The starting design was a 91-residue helical minibinder that lay with its second helix along the helices of its target, a TPR-like protein from Mucorales.

Target sequence: MDPEAAYKKGVECREAGNEAFKKGDYPAALSNYYHALLHLRTVGGHHPPNDLKERSNDQLVRIYNNMAAVLAKQEKWNRVLDNATKAREIDENNLKSKFRQGQAHGRMGNVDKAKELLNEVLAKDPKDAAVKQELALIQQKDKKGQEQVKNAYWGMFDREKK

Starting binder sequence: SENKRVLKRLKKIERILKELIKIAPEEIKDAIEKLLALIDIAEMAVDVSEKILDKTIDKALKELNKVIKESPELREELEEVRRELEEIRER

The two are predicted to dock like this:
């Protein structure tokens, strides 16, 4: 297949995925995004022209970020992390992808890693409400965990005093 | 679980293909890179969509069959990849 035709097909699939996502049809959204990946991951073979490679990489980052958003709606946090990591392998400084990594880690209980990533996003975009909300959720869980450990520790003292 | 078995097979295929690309002739490195991309996509799809996993495995088998015809020297390793892909397809 002509490389430009494969690129165009990949973009069409991404756009179809976006429309399905707006309608809340997550299976159709993911199906279209995966078809976009099948086209775009293999365009231009081993040595694609530079402008095609750059355009394809831009599309791949967009696709991985959108897949992560859909999977976040489904609370499939391991898969959110997988997709966000793929996006960062292409664009290491992508703030959307870094946010999704932090969100996924936080929702899976990896609090220290989540705080690290989310604070890095906040440092670059201090007014990002979604980042602030995720940090607040993590800090709320962290305070409850510390209170439970503190309460268990004091309960151990009470048993020993009898 | 079935998903863990599928992932284990996909990781085995990935390992074999990564070793093969080191020794492959230049004219088939593109095909092995395409196979690696398809395996990666399959790994991403395992617990997300059976339909996408199946379509990706079918596409990988089509590409693999072309490479096997072109690479008698790598046949033994590529036949093992084909066997692992067939096991995933027939799960």
């Amino acid at each position: 297949m002509d490389p430009e035709a494969a690129y165009k097909k990949g973009v069409e699939c991404r756009e179809a995925g976006n429309e399905a996502f707006k309608k809340g049809d997550y299976p159709a959204a993911l199906s279209n995004y995966y078809h976009a990946l099948l086209h775009l991951r293999t365009v231009g073979g081993h040595h694609p022209p530079n402008d095609l490679k750059e355009r394809s990489n831009d599309q791949l980052v967009r696709i991985y970020n959108n897949m992560a958003a859909v999977l976040a709606k489904q609370e499939k946090w391991n898969r959110v992390l997988d997709n966000a990591t793929k996006a960062r392998e292409i664009d290491e400084n992508n703030l959307k992808s870094k946010f999704r990594q932090g969100q996924a880690h936080g929702r899976m209980g990896n609090v220290d890693k989540a705080k690290e990533l989310l604070n890095e996003v906040l440092a670059k975009d201090p007014k990002d409400a979604a980042v602030k909300q995720e940090l607040a959720l993590i800090q709320q869980k962290d305070k409850k965990g510390q209170e439970q450990v503190k309460n268990a520790y004091w309960g151990m003292f009470d048993r020993e005093k009898k | 679980s079935e998903n863990k078995r599928v992932l284990k097979r996909l990781k085995k295929i990935e390992r074999i293909l990564k070793e093969l690309i080191k020794i492959a002739p230049e004219e088939i490195k593109d095909a092995i890179e395409k196979l690696l991309a398809l395996i990666d996509i399959a790994e991403m799809a395992v617990d997300v969509s059976e339909k996408i996993l199946d379509k990706t495995i079918d596409k990988a088998l089509k590409e693999l069959n072309k490479v096997i015809k072109e690479s008698p020297e790598l046949r033994e390793e590529l036949e093992e990849v084909r066997r692992e892909l067939e096991e995933i397809r027939e799960r």

All structures and changes in binding described here were computed, and none was measured.

At one end of the interface, the binder's Asp30 and Glu33 met the target's loop residue His46, while the binder's Lys34 and Ala37 touched target Thr42 and Arg41, respectively. Binder Asp40 formed salt bridges with target Arg41 and Lys86. In the middle, the binder's Ile41, Met44 and Ala45 covered a largely hydrophobic target patch made of Tyr34, Leu37, Leu38 and Tyr64. At the other end, the binder's Glu43, Asp47 and Val48 gathered around target Arg79, and Ile52, from the binder's third helix, leaned on target Ser31 and Tyr34. This design was the first baseline, the best design so far against which a trial was judged.

Trial 1 made the change A37D in the binder's second helix, and predicted binding was weaker. Alanine had rested against target Arg41, and aspartate kept that contact while adding a salt bridge. A carboxylate must shed water to enter an interface, and that cost may have exceeded the return from an arginine already paired with binder Asp40.

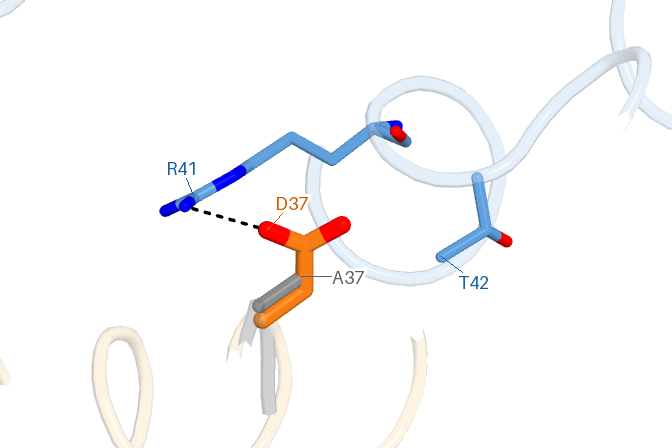
A37D beside target Arg41 and Thr42, with the old side chain in gray, the new one in orange and target residues in blue. Dashes in these pictures mark polar contacts in a single prediction; the text follows the consensus of the predictions, so the two can differ.

Trial 2 combined E33L and M44Y, and the pair ranked worse than the baseline. Binder Glu33 had touched target His46, while Met44 had nestled among the target's Tyr34, Leu37, Tyr64 and Lys86. The model could not place the variant reliably. A rigid tyrosine ring may fit poorly where a flexible methionine had been, but the effects of the two changes could not be separated.

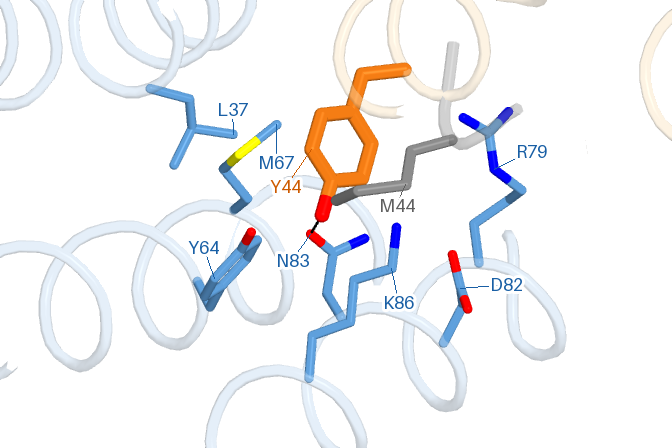
M44Y among target Leu37, Tyr64, Met67, Arg79 and Lys86.

In trial 3, D47L was strongly disfavored by the calculation. The aspartate, near the end of the binder's second helix, had formed a salt bridge with target Arg79. Leucine is similar in shape but offers an arginine neither charge nor side-chain hydrogen bonds. Losing that polar character was a plausible cause, although there was no dependable structure of the variant to confirm it.

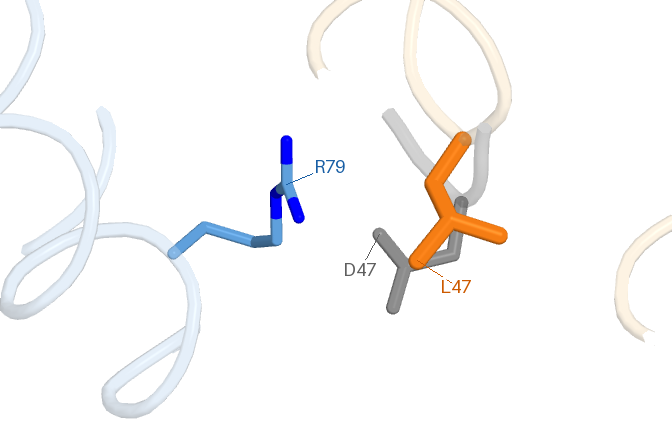
D47L next to target Arg79.

Trial 4 tested D30A, which scored far below the baseline. Binder Asp30 had lain against target His46 and hydrogen-bonded to both its side chain and its backbone. Alanine's methyl group can make neither bond, and the binder's placement became uncertain, suggesting that the aspartate helped anchor this end of the helix.

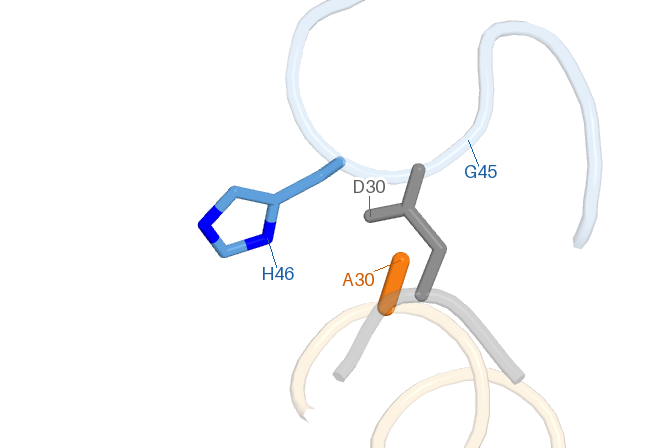
D30A beside target Gly45 and His46.

With S49H in trial 5, predicted binding was stronger. Ser49, in the loop between the binder's second and third helices, had made no lasting contact with the target. Histidine reached target Ser31 and Tyr34, so its ring probably helped by covering surface that serine was too short to touch. Elsewhere, binder Asp30 gained contact with target Gly45 and binder Lys55 with target His35, while the salt bridge from binder Asp47 to target Arg79 disappeared. S49H was carried into the new baseline.

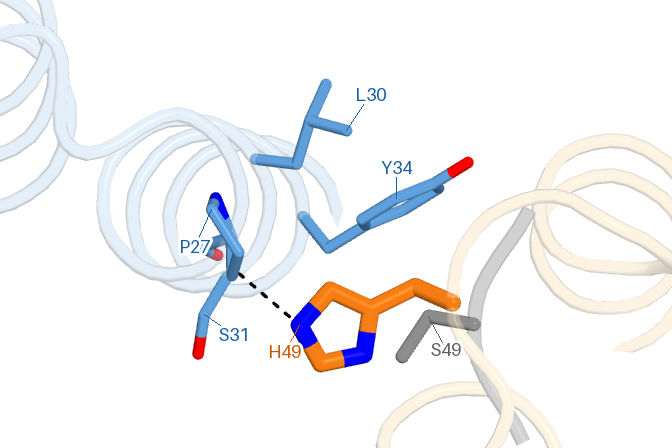
S49H near target Pro27, Leu30, Ser31 and Tyr34.

Trial 6 introduced A45V, and the design ranked worse. Both side chains touched target Tyr34 from the second helix. With valine, however, the binder lost backbone hydrogen bonds from its Met44 to target Tyr34 and from its Glu43 and Val46 to target Arg79. The branched side chain may have acted as a wedge where the helix needed to lie close.

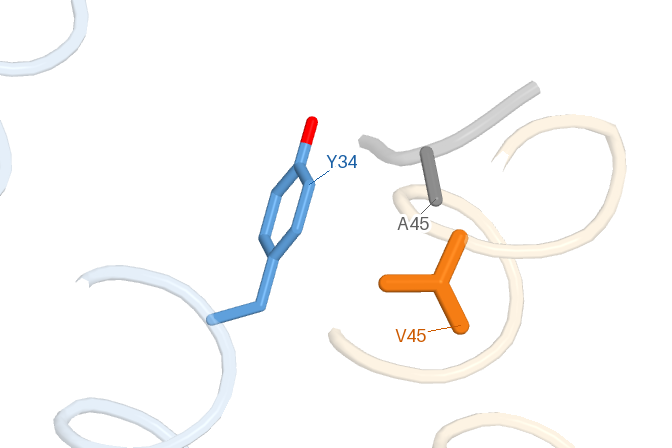
A45V against target Tyr34.

H49F, in trial 7, scored about level with the baseline. Phenylalanine touched target Ser31 and Tyr34 just as histidine had, which suggested that a ring of suitable size mattered more at this loop position than histidine's polar nitrogens. Histidine was retained.

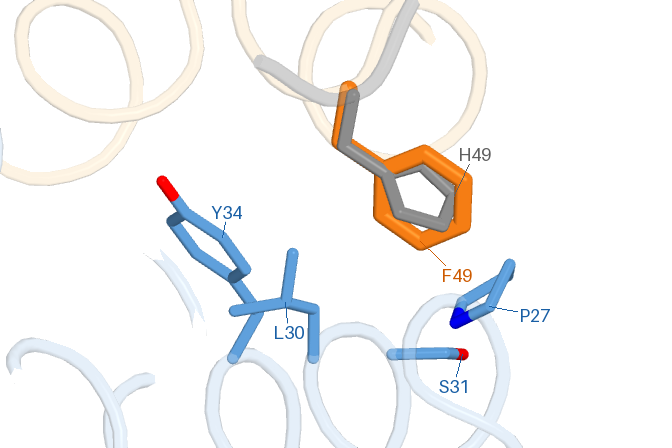
H49F near target Pro27, Leu30, Ser31 and Tyr34.

Trial 8 made the change D47T, leaving the design much less likely to bind, by the model. In this baseline, binder Asp47 used its backbone to hydrogen-bond with target Lys76 and no longer had its salt bridge. Threonine could in principle make the same backbone bond, so the contacts did not explain the loss, and the variant had no reliable placement. Its lack of charge or its poorer fit in a helix may have contributed.

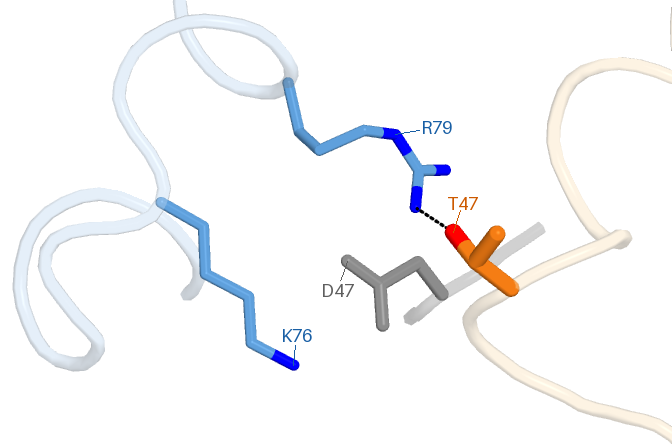
D47T beside target Lys76 and Arg79.

In trial 9, M44R ranked far worse. The binder's methionine had fitted against target Leu37, Tyr64 and Lys86, with its backbone bonded to target Tyr34. No convincing arrangement emerged for arginine. Its positive charge was probably unwelcome in a partly hydrophobic site already flanked by the target's Arg79 and Lys86.

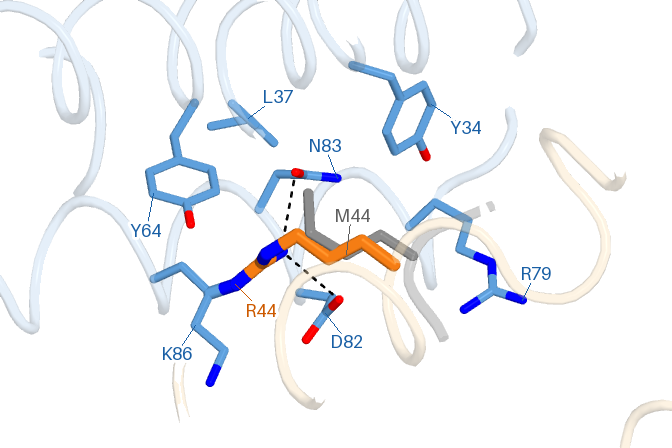
M44R among target Tyr34, Leu37, Tyr64, Arg79 and Lys86.

Trial 10 tested V48D, and the calculation favored it. Valine, at the end of the binder's second helix, had made nonpolar contact with target Leu71 and Arg79. Aspartate gave up Leu71 but lay against target Tyr34 and Arg79, forming a hydrogen bond with the first and a salt bridge with the second. Having both partners probably repaid the cost of taking a carboxylate out of water.

The surrounding contacts shifted too. A backbone bond from binder Met44 to target Arg79 replaced those from binder Glu43 and Val46, binder Asp47 lost its bond to target Lys76, and binder Lys59 reached target Leu38. V48D joined S49H in the baseline.

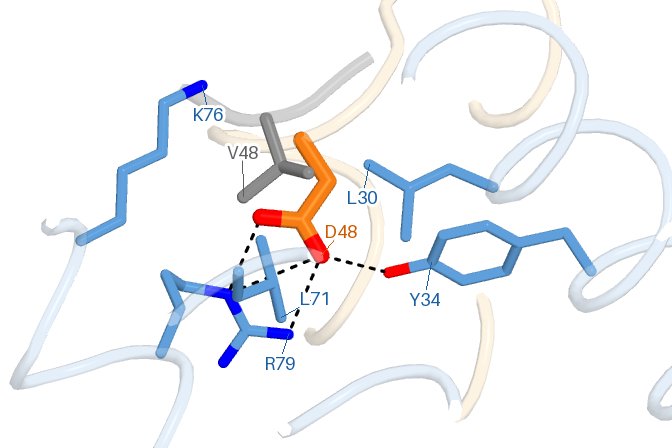
V48D among target Tyr34, Leu71, Lys76 and Arg79.

Trial 11 repeated A45V on this baseline, and predicted binding was much weaker. Binder Ala45 now both touched target Tyr34 and hydrogen-bonded to it through the backbone. Valine kept the touch without the bond, and the same tyrosine lost its contact with binder Ile41 and its bond to binder Met44. The hydrogen bond from binder Glu33 to target His46 also went. New contacts from binder His49 to target Tyr34 and binder Ile52 to target His35 did not compensate. Again, the position seemed to have little room to spare.

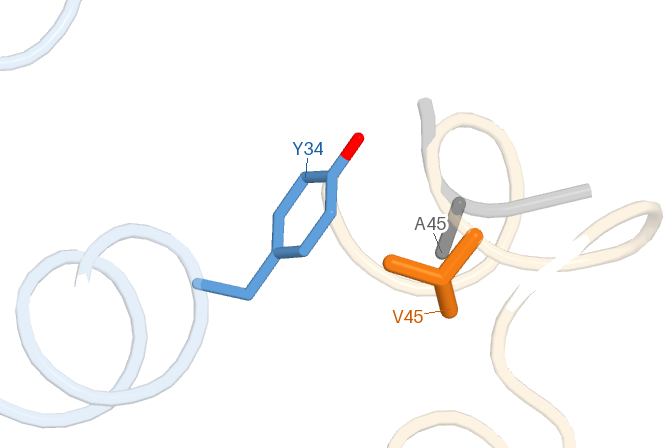
A45V beside target Tyr34.

In trial 12, D48W scored far below the baseline. Tryptophan removed the carboxylate that had linked target Tyr34 and Arg79, and the model could not settle on a binding arrangement. The lost polar bonds and the bulk of the indole ring could both have played a part.

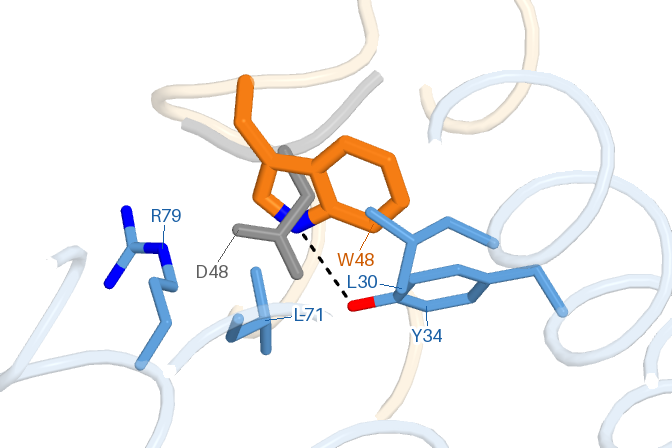
D48W among target Leu30, Tyr34, Leu71 and Arg79.

A37V, in trial 13, was disfavored by the calculation. Valine kept alanine's contact with target Arg41 and added target Thr42, but binder Glu33 lost its hydrogen bond to target His46. Like aspartate earlier, valine gained an interaction without improving the prediction. Both are larger than alanine and less suited to a helix, either of which could account for the pattern.

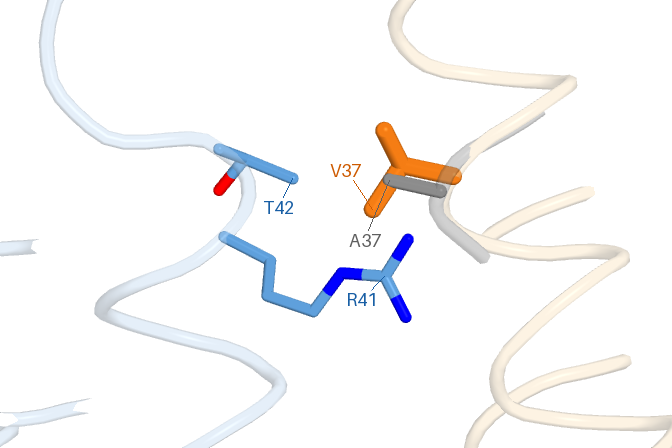
A37V beside target Arg41 and Thr42.

Trial 14 made the change H49Y, which ranked worse. The binder's histidine had touched target Ser31, whereas tyrosine found no consistent partner. Target Tyr34 lost its hydrogen bonds to binder Ala45 and Asp48, along with its packing against the latter, although binder Ile52 gained contact with target His35. Since phenylalanine had been tolerated, the extra hydroxyl may have been hard to accommodate, but that comparison came from an earlier baseline.

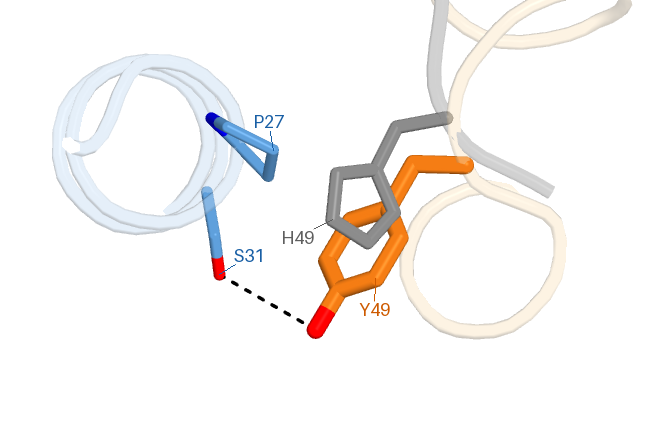
H49Y near target Pro27 and Ser31.

With T56Q in trial 15, the model judged the design much less likely to bind. Thr56, on the binder's third helix, had sat against target Leu38. Glutamine is longer and lacks threonine's methyl group, so it may have suited the leucine poorly. With the variant's position uncertain, this contact alone did not explain so large a drop.

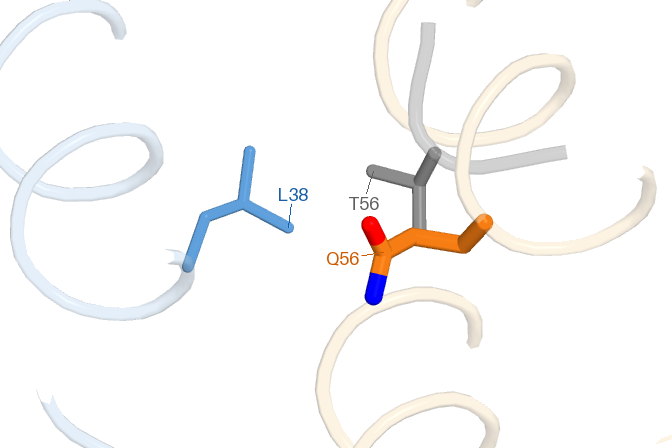
T56Q next to target Leu38.

Trial 16 paired P25S with D48V, and predicted binding was weaker. Neither proline nor serine at binder loop position 25 engaged the target consistently. Valine at 48 still touched target Tyr34 and Arg79 but could not make aspartate's polar bonds. The binder also lost Ile41's contact and Ala45's backbone bond with target Tyr34, and Met44's backbone bond with target Arg79. In exchange, its Val46 backbone bonded to that arginine and its His49 reached target Leu30 and Tyr34. The result agreed with the earlier preference for aspartate over valine, though P25S may have contributed.

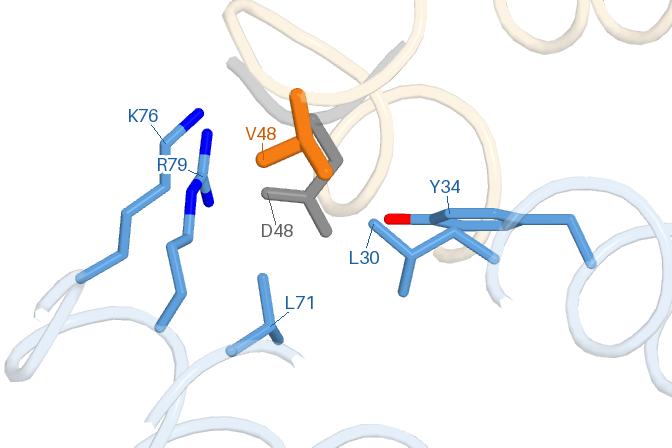
D48V among target Leu30, Tyr34, Leu71 and Arg79.

Trial 17 combined K59M and E63N in the binder's third helix, and the design scored above the baseline. Methionine touched target Leu38 as lysine had, and binder Lys55 now reached that leucine too. Binder position 63 had no regular target partner before or after. An uncharged methionine is a plausible better neighbor for leucine, but neither change was tested alone, so the credit belonged to the pair. Both entered the baseline.

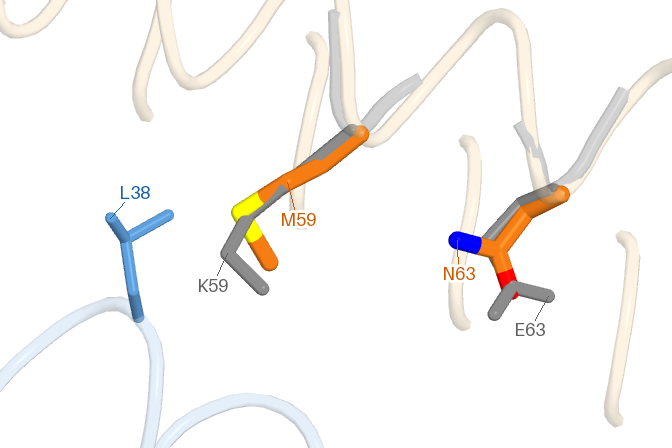
K59M and E63N with target Leu38.

In trial 18, M44E was strongly disfavored by the calculation. Glutamate kept the backbone bonds to target Tyr34 and Arg79, and added a salt bridge to that arginine, a hydrogen bond to target Asn83 and contact with target Met67. It abandoned methionine's contacts with target Leu37, Tyr64 and Lys86. The binder's Lys34, Asp48 and His49 gained polar links to target Thr42, Lys76 and Ser31, respectively, while target Tyr34 lost its contact with binder Ile41 and its bond to binder Ala45, and binder Asp48 sat less snugly against target Arg79. The added polar bonds apparently could not replace a well-filled hydrophobic center.

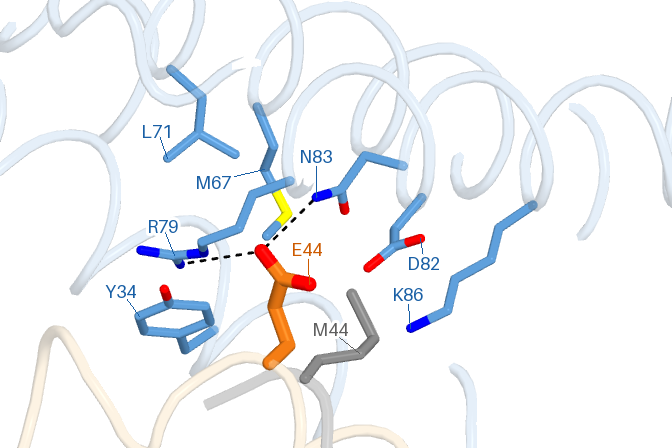
M44E among target Tyr34, Met67, Arg79, Asn83 and Lys86.

The best design overall came from trial 17 and carried S49H, V48D, K59M and E63N. It ranked far better than the start, and its interface was predicted with confidence.

Final binder sequence: SENKRVLKRLKKIERILKELIKIAPEEIKDAIEKLLALIDIAEMAVDDHEKILDKTIDMALKNLNKVIKESPELREELEEVRRELEEIRER

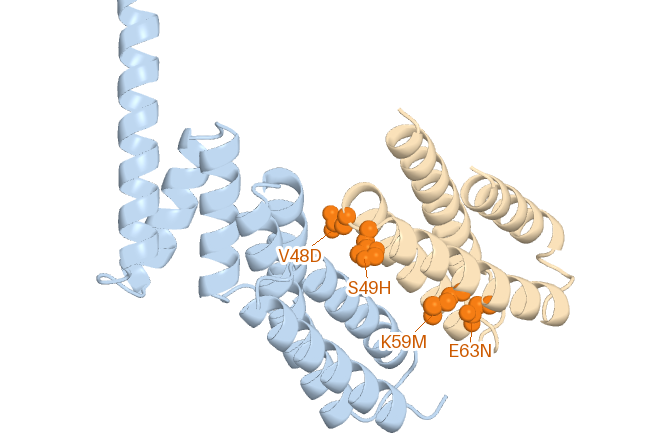
The whole final complex, with the target in pale blue, the binder in pale orange and the side chains that differ from the start as orange spheres.

Against this target, the predictions favored a close-fitting hydrophobic center with acidic residues around it. The binder's Ile41 and Met44 carried that center, over target Tyr34, Leu37, Leu38 and Tyr64, and alanine was preferred at binder positions 37 and 45, probably because it let the helix lie close. Among the binder's aspartates, Asp30 held target His46, Asp40 paired with target Arg41 and Lys86, and Asp48 linked target Tyr34 and Arg79. Binder Asp47 was also strongly preferred to leucine or threonine, despite having no steady contact in the final complex.

At the edge, the predictions favored histidine at binder position 49 beside target Ser31, with phenylalanine its equal where tested. On the third helix, the binder's Ile52, Lys55 and Met59 covered target Tyr34, His35 and Leu38, with Met59 favored in company with Asn63 and threonine preferred to glutamine at 56. The changes to avoid, by the model, were either charge at 44, larger side chains at 37 or 45, tyrosine at 49, and loss of the aspartates at 30, 47 or 48.